Nanobody substitutions against a DUF3168 domain-containing protein

The target was a DUF3168 domain-containing protein from Actinomycetaceae.

Target sequence: MAGRFPDALDAIEHILAGLVATVRWMPAQLDVLPVAHIRRRSGQSPTVTWQRTVRVQVDVYGQDRDATELVAEQVRDRLENHGGPHITPAGVIDRITVDLEPADTPFIADDLSLITLTVSAVCRATH

Starting nanobody (VHH), numbered sequentially: EVQLVESGGGLVQAGGSLRLSCVASGIDISDDVMAWYRQPPGNERDWVATIIGESTYYADSVKGRFTVSRDNAKNTLYLQMNSLEPEDTATYYCWDVFGDIWGQGTLVTVSS

All structures and effects on binding described here came from computation rather than experiment.

1. The S55I/Y57W variant was compared with the starting design, the initial parent sequence, and its predicted binding was judged equivalent. In the binder's CDR2, S55 had hydrogen-bonded to the backbone of target A28, and Y57 had rested against target A109 and L112. The variant could not be placed reliably, so the contacts of the larger side chains were unknown. Neither substitution was kept.

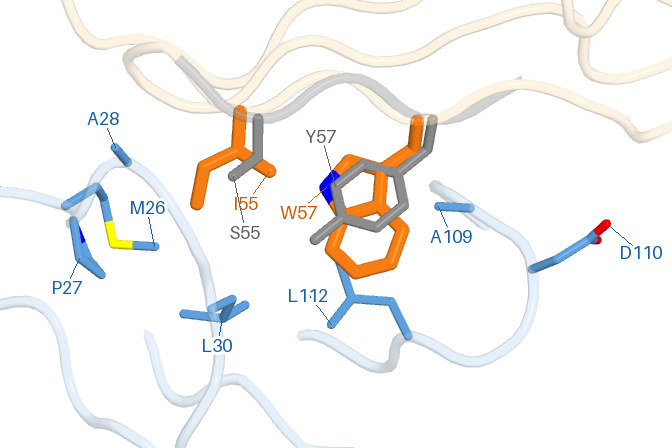
S55I and Y57W near target A28, A109 and L112, with old side chains in gray, new ones in orange and target residues in blue. Here and below, any dashes link polar atoms that lie close in one sampled model; the text goes by what most predictions agree on, which may be fewer bonds.

2. The predicted affinity of I52A/E54S came out behind that of the parent sequence. In CDR2, I52 had packed against target M26 and Y61, and E54 against target A28. Shortening both side chains may have cost packing, but no dependable model of the complex was available to confirm this.

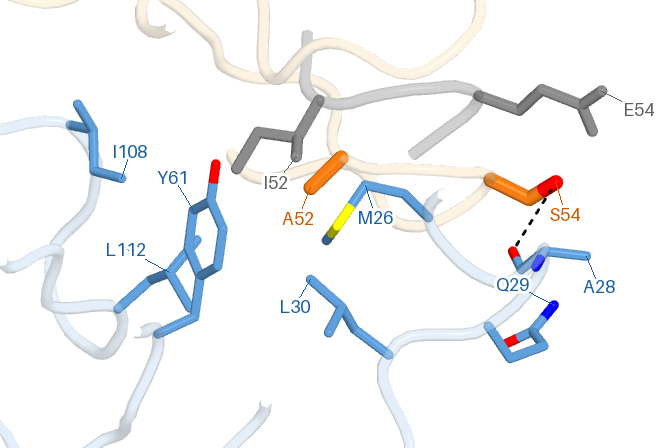
I52A and E54S near target M26, A28 and Y61.

3. D31N/I52K was predicted to reduce affinity relative to the parent sequence. D31 in CDR1 had only grazed target H37 and R39, while binder I52 had lain against target M26 and Y61. A charged lysine might have suited those largely nonpolar neighbors poorly, although the variant's placement was uncertain and neither substitution was tested alone.

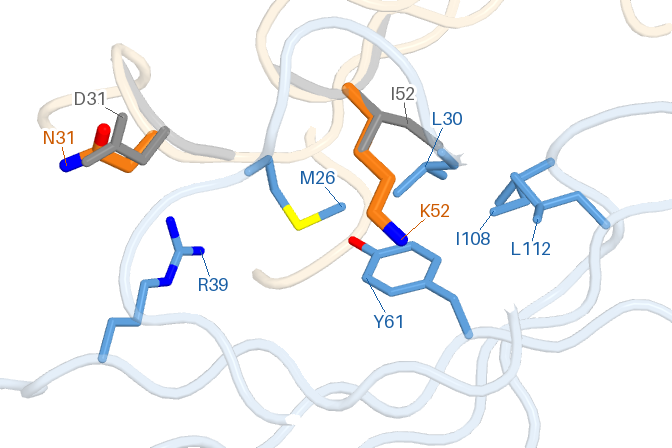
I52K and D31N, overlaid on the earlier design's pose, near target M26, R39 and Y61.

4. The D31N/F98N variant was predicted to bind far better than the parent sequence. Where D31 had made little contact, binder N31 hydrogen-bonded to target H37 and the backbone of target R24 and M26. It also packed against target W25 and bonded through its own backbone to target R39. In CDR3, F98 had rested on target Q57, D59 and L114. Its replacement, N98, hydrogen-bonded to target D59 and Y61, packed against target R39 and used its backbone to bond to target Q57. An amide can both donate and accept hydrogen bonds, which probably suited these polar sites, though the gain could not be assigned to either substitution alone. Elsewhere, binder E54 gained a backbone bond to target A28, binder S55 switched its bond to target Q29, and CDR2 lost packing on target Y61 and L112. The variant became the parent sequence.

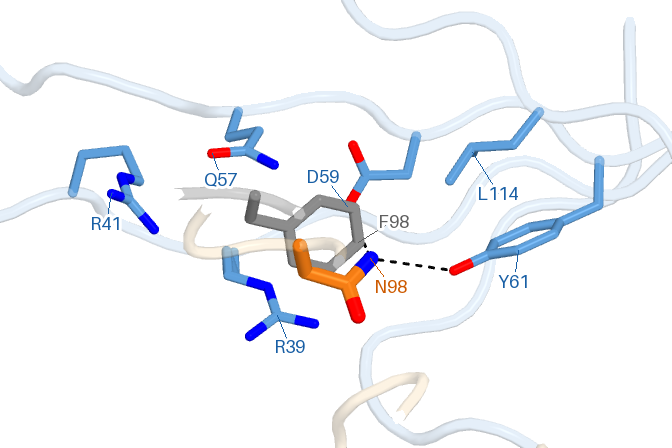
F98N among target R39, Q57, D59, Y61 and L114.

5. With Y58Q, binding was expected to improve over the parent sequence. Neither tyrosine nor glutamine at this CDR2 position made a lasting contact with the target, so the contacts did not explain the result. The substitution was carried forward.

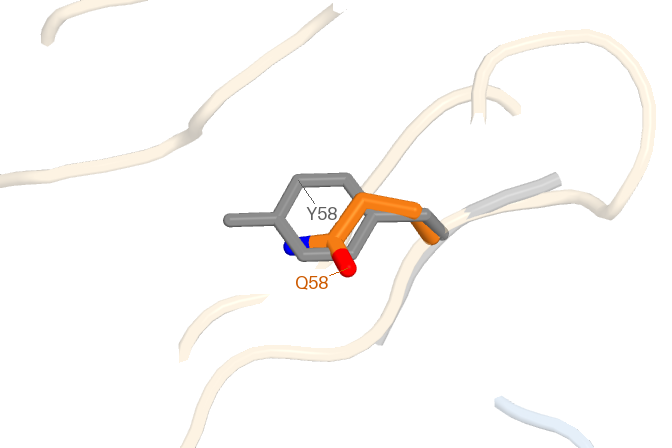
Y58Q, with no target residue close enough to be drawn.

6. For N31G/I52V, the prediction was much weaker binding than for the parent sequence. G31 lost the asparagine's hydrogen bonds and only brushed target M26 and H37, whereas binder V52 kept the isoleucine's contact with target L30. Loss of the CDR1 network was the likelier cause, although the trial did not separate the two substitutions.

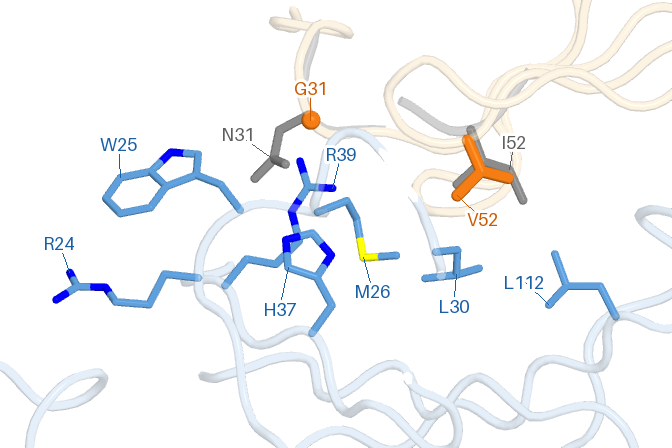
N31G and I52V near target R24, W25, M26, L30 and H37.

7. Y57M was assessed against the parent sequence, and its computed binding was judged far worse. The methionine packed against target A109 just as the tyrosine had, so the contacts offered no explanation. This single substitution nevertheless showed that the predictions were sensitive to binder position 57.

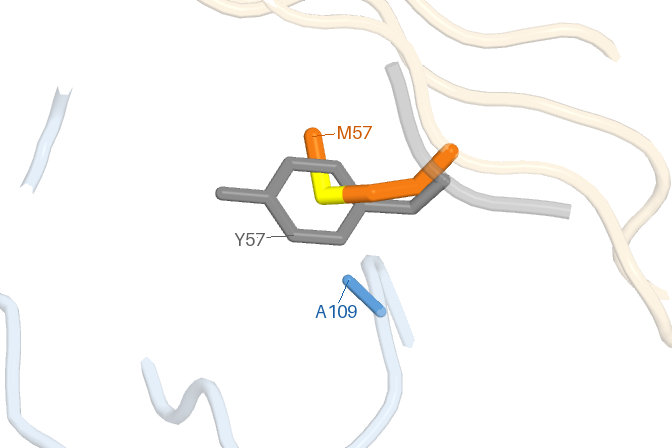
Y57M beside target A109.

8. The modelled affinity of I52F/Y57D fell behind that of the parent sequence. Binder F52 retained the contact with target L30 and added target L112. Binder D57 still touched target A109 and gained a hydrogen bond to the backbone of target D110, but sat near that residue's negative charge. Repulsion may have contributed, as may the loss of binder N31's contacts with target R24, W25 and H37.

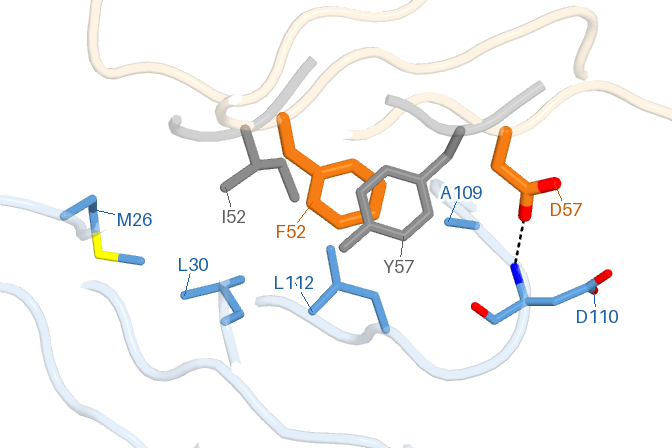
I52F and Y57D near target L30, A109, D110 and L112.

9. G53D/E54W was predicted to reduce affinity sharply compared with the parent sequence. In CDR2, G53 had lain at the edge of target P27 and A28, and E54 had packed against target A28 and shared a backbone hydrogen bond with it. Larger residues could have disturbed this close approach, but the variant had no reliable pose in which to check.

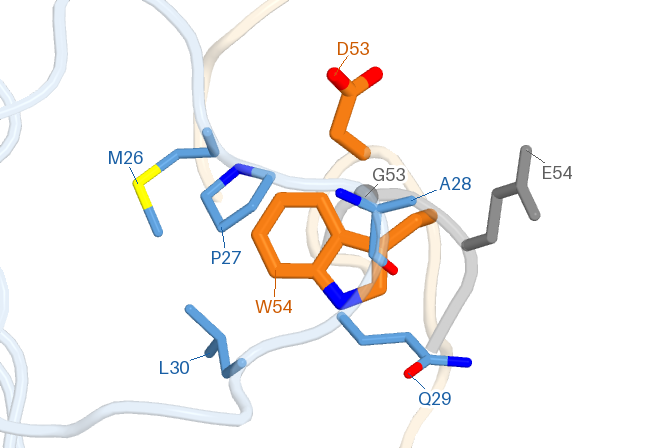
G53D and E54W near target P27, A28 and Q29.

10. The T50L/G53V variant was predicted to bind far worse than the parent sequence. T50 in CDR2 had packed against target I108 and hydrogen-bonded to its backbone. Leucine, which has no hydroxyl, lost that bond and made only glancing contact with target I108 and A109. Binder V53 added packing on target M26 and A28, but binder W47 lost target F107 and binder N31 lost its bond to target R24. The new nonpolar contacts apparently did not make up for these losses.

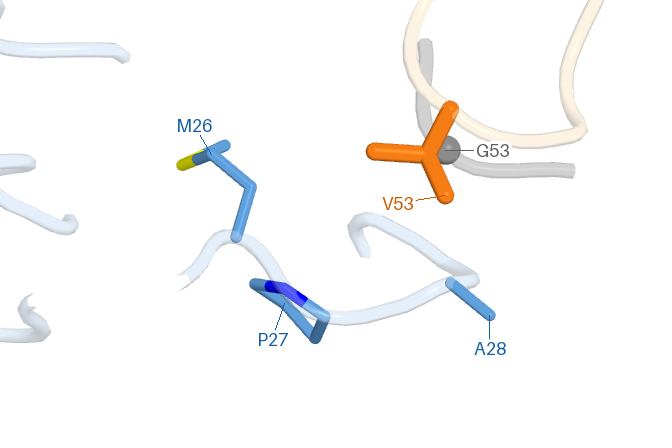
G53V near target M26, P27 and A28.

11. With S30K/S55G, binding was expected to be weaker than for the parent sequence. S30 in CDR1 had touched target W25, whereas K30 found no stable partner. Binder G55 gave up the serine's hydrogen bond to target Q29 and scarcely reached target A28. Binder N31 also lost its bonds to target R24 and H37, suggesting that the effects spread beyond the substituted positions.

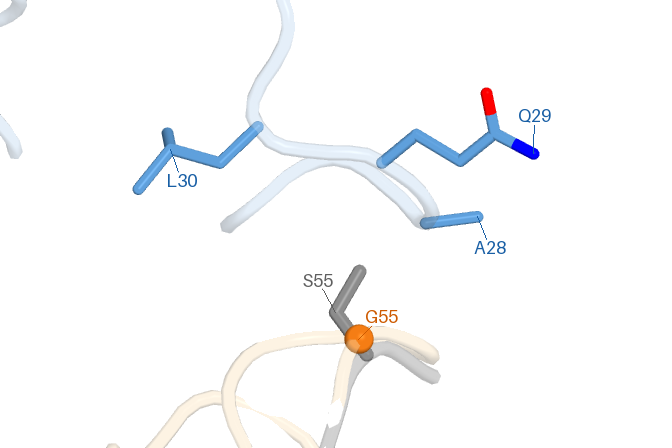
S55G near target A28, Q29 and L30.

12. For S55D/Y57V, the computed result was a large loss of binding relative to the parent sequence. Binder S55 had bonded to target Q29, and binder Y57 had rested on target A109. An added negative charge and a shorter side chain might have disrupted those contacts, but the variant's position on the target remained unresolved.

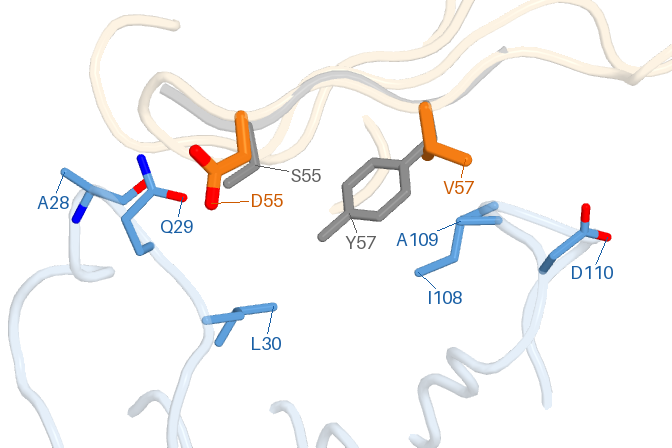
S55D and Y57V, overlaid on the earlier design's pose, near target Q29, A109 and D110.

13. Y57F/N98Q was compared with the parent sequence, and its predicted binding was judged far worse. Binder F57 kept target A109 and added packing on target L30 and L112. Binder Q98 held the hydrogen bond to target D59 but lost those to target Q57 and Y61, while binder N31 and E54 lost their bonds to the target backbone. Glutamine's extra methylene may have misplaced the amide, although a contribution from Y57F could not be excluded.

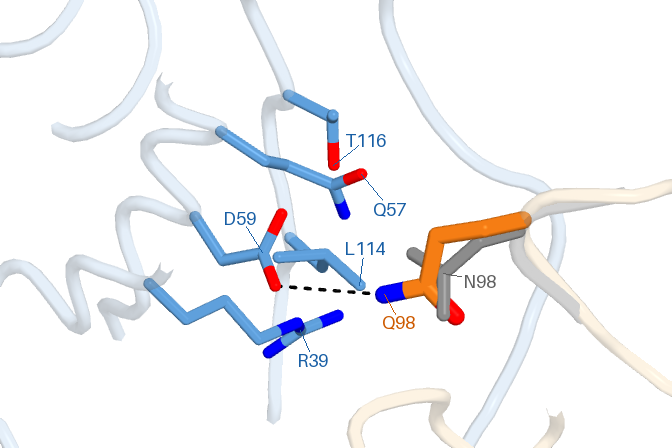
N98Q near target R39, Q57 and D59, with the old binder overlaid on the new pose.

14. The predicted affinity of V33A/Y57R came out ahead of that of the parent sequence. Binder R57 preserved the contact with target A109 and added packing and a salt bridge with target D111. In CDR1, A33 retained little of the valine's contact with target Y61, which binder I52 now touched. Binder N98 gained a hydrogen bond to target R39, and binder S55 exchanged its bond to target Q29 for a backbone bond with target A28. A positive charge beside the target's acidic loop was a plausible source of the gain, but V33A may also have mattered. Both substitutions entered the parent sequence.

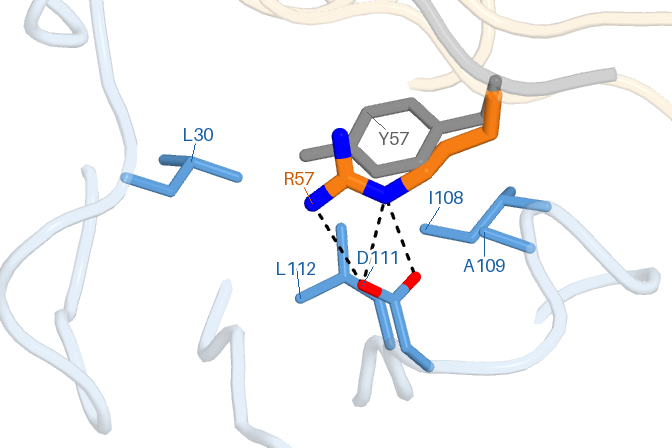
Y57R near target A109, D111 and L112.

15. T50W was predicted to lower affinity relative to the parent sequence. The tryptophan packed against target F107, A109 and L112 but lost the threonine's packing and hydrogen bond with target I108. Binder framework residue W47 also lost its bond to that backbone and its contact with target F107. As with leucine, a bulkier residue seemed a poor replacement for the small hydroxyl-bearing side chain.

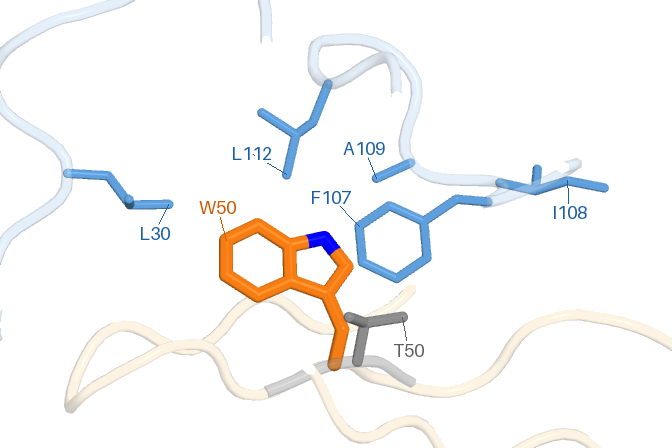
T50W near target F107, I108, A109 and L112.

16. The A33P/R57F variant was predicted to bind far worse than the parent sequence. Binder A33 had only skimmed target Y61, while binder R57 had paired with target D111. Phenylalanine could not form that salt bridge, and proline may have strained CDR1, but no trustworthy pose was obtained to support either explanation.

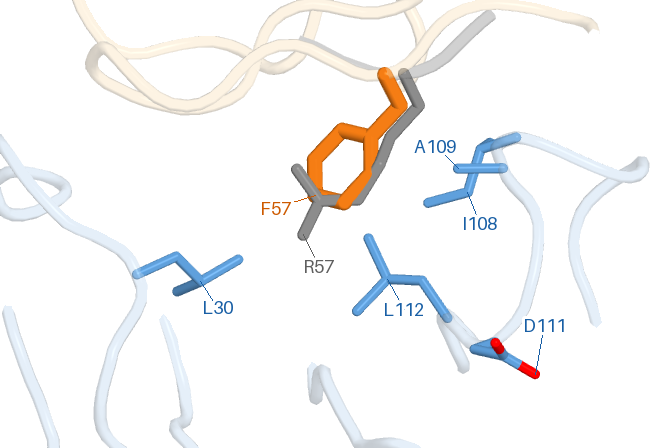
R57F near target A109, D111 and L112.

17. With N31D/N98H, binding was expected to be severely compromised relative to the parent sequence. Of the asparagine's contacts, binder D31 retained only the hydrogen bond to target H37. Binder H98 bonded to target Q57 and D59 and touched target T116, but lost the bonds to target R39 and Y61. The backbone bonds from binder E54 and S55 to target A28 also disappeared. Aspartate lacks the amide's hydrogen-bond donor and histidine is bulkier, so either could have upset the polar network.

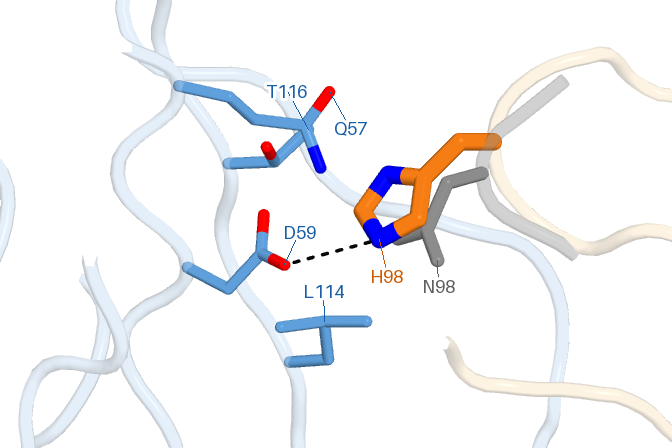
N98H near target Q57, D59 and T116, with the old binder overlaid on the new pose.

The best design was the variant from trial 14, which carried D31N, V33A, Y57R, Y58Q and F98N. It was predicted to bind far better than the starting nanobody, and its interface was modelled with confidence.

Final sequence: EVQLVESGGGLVQAGGSLRLSCVASGIDISNDAMAWYRQPPGNERDWVATIIGESTRQADSVKGRFTVSRDNAKNTLYLQMNSLEPEDTATYYCWDVNGDIWGQGTLVTVSS

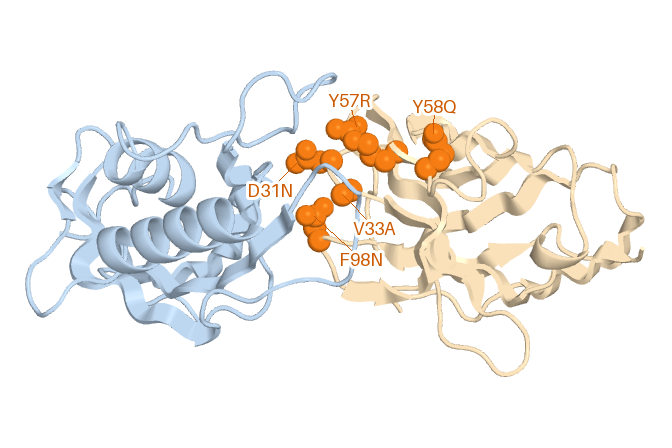
The final complex, with the target in pale blue, the binder in pale orange and side chains that differ from the start as orange spheres.

Against this target, the predictions favored compact, neutral amides at binder positions 31 and 98. N31 engaged the target's R24 to M26 loop and strand residues H37 and R39, while N98 bonded to target R39, Q57, D59 and Y61. They also favored arginine at binder position 57, within reach of target D111, though it was tested only together with alanine at 33. Glutamine at binder position 58 helped for reasons the contacts did not reveal.

Along the target's P106 to A109 stretch, threonine was preferred at binder position 50, where it bonded to the target backbone. Binder Y37, W47, W95 and V97 also held this stretch, and binder D32 paired with target R39, but these five were never varied. In CDR2, I52 supplied nonpolar packing on target L30 and Y61, and the backbones of binder E54 and S55 met target A28.

The predictions disfavored tryptophan at binder position 50 and methionine at 57. With less certainty, because the substitutions came in pairs, they also argued against replacing either asparagine or I52, enlarging binder G53, or placing an acid near target D110. Added packing repeatedly failed to raise predicted affinity when hydrogen bonds to the target backbone were lost on balance.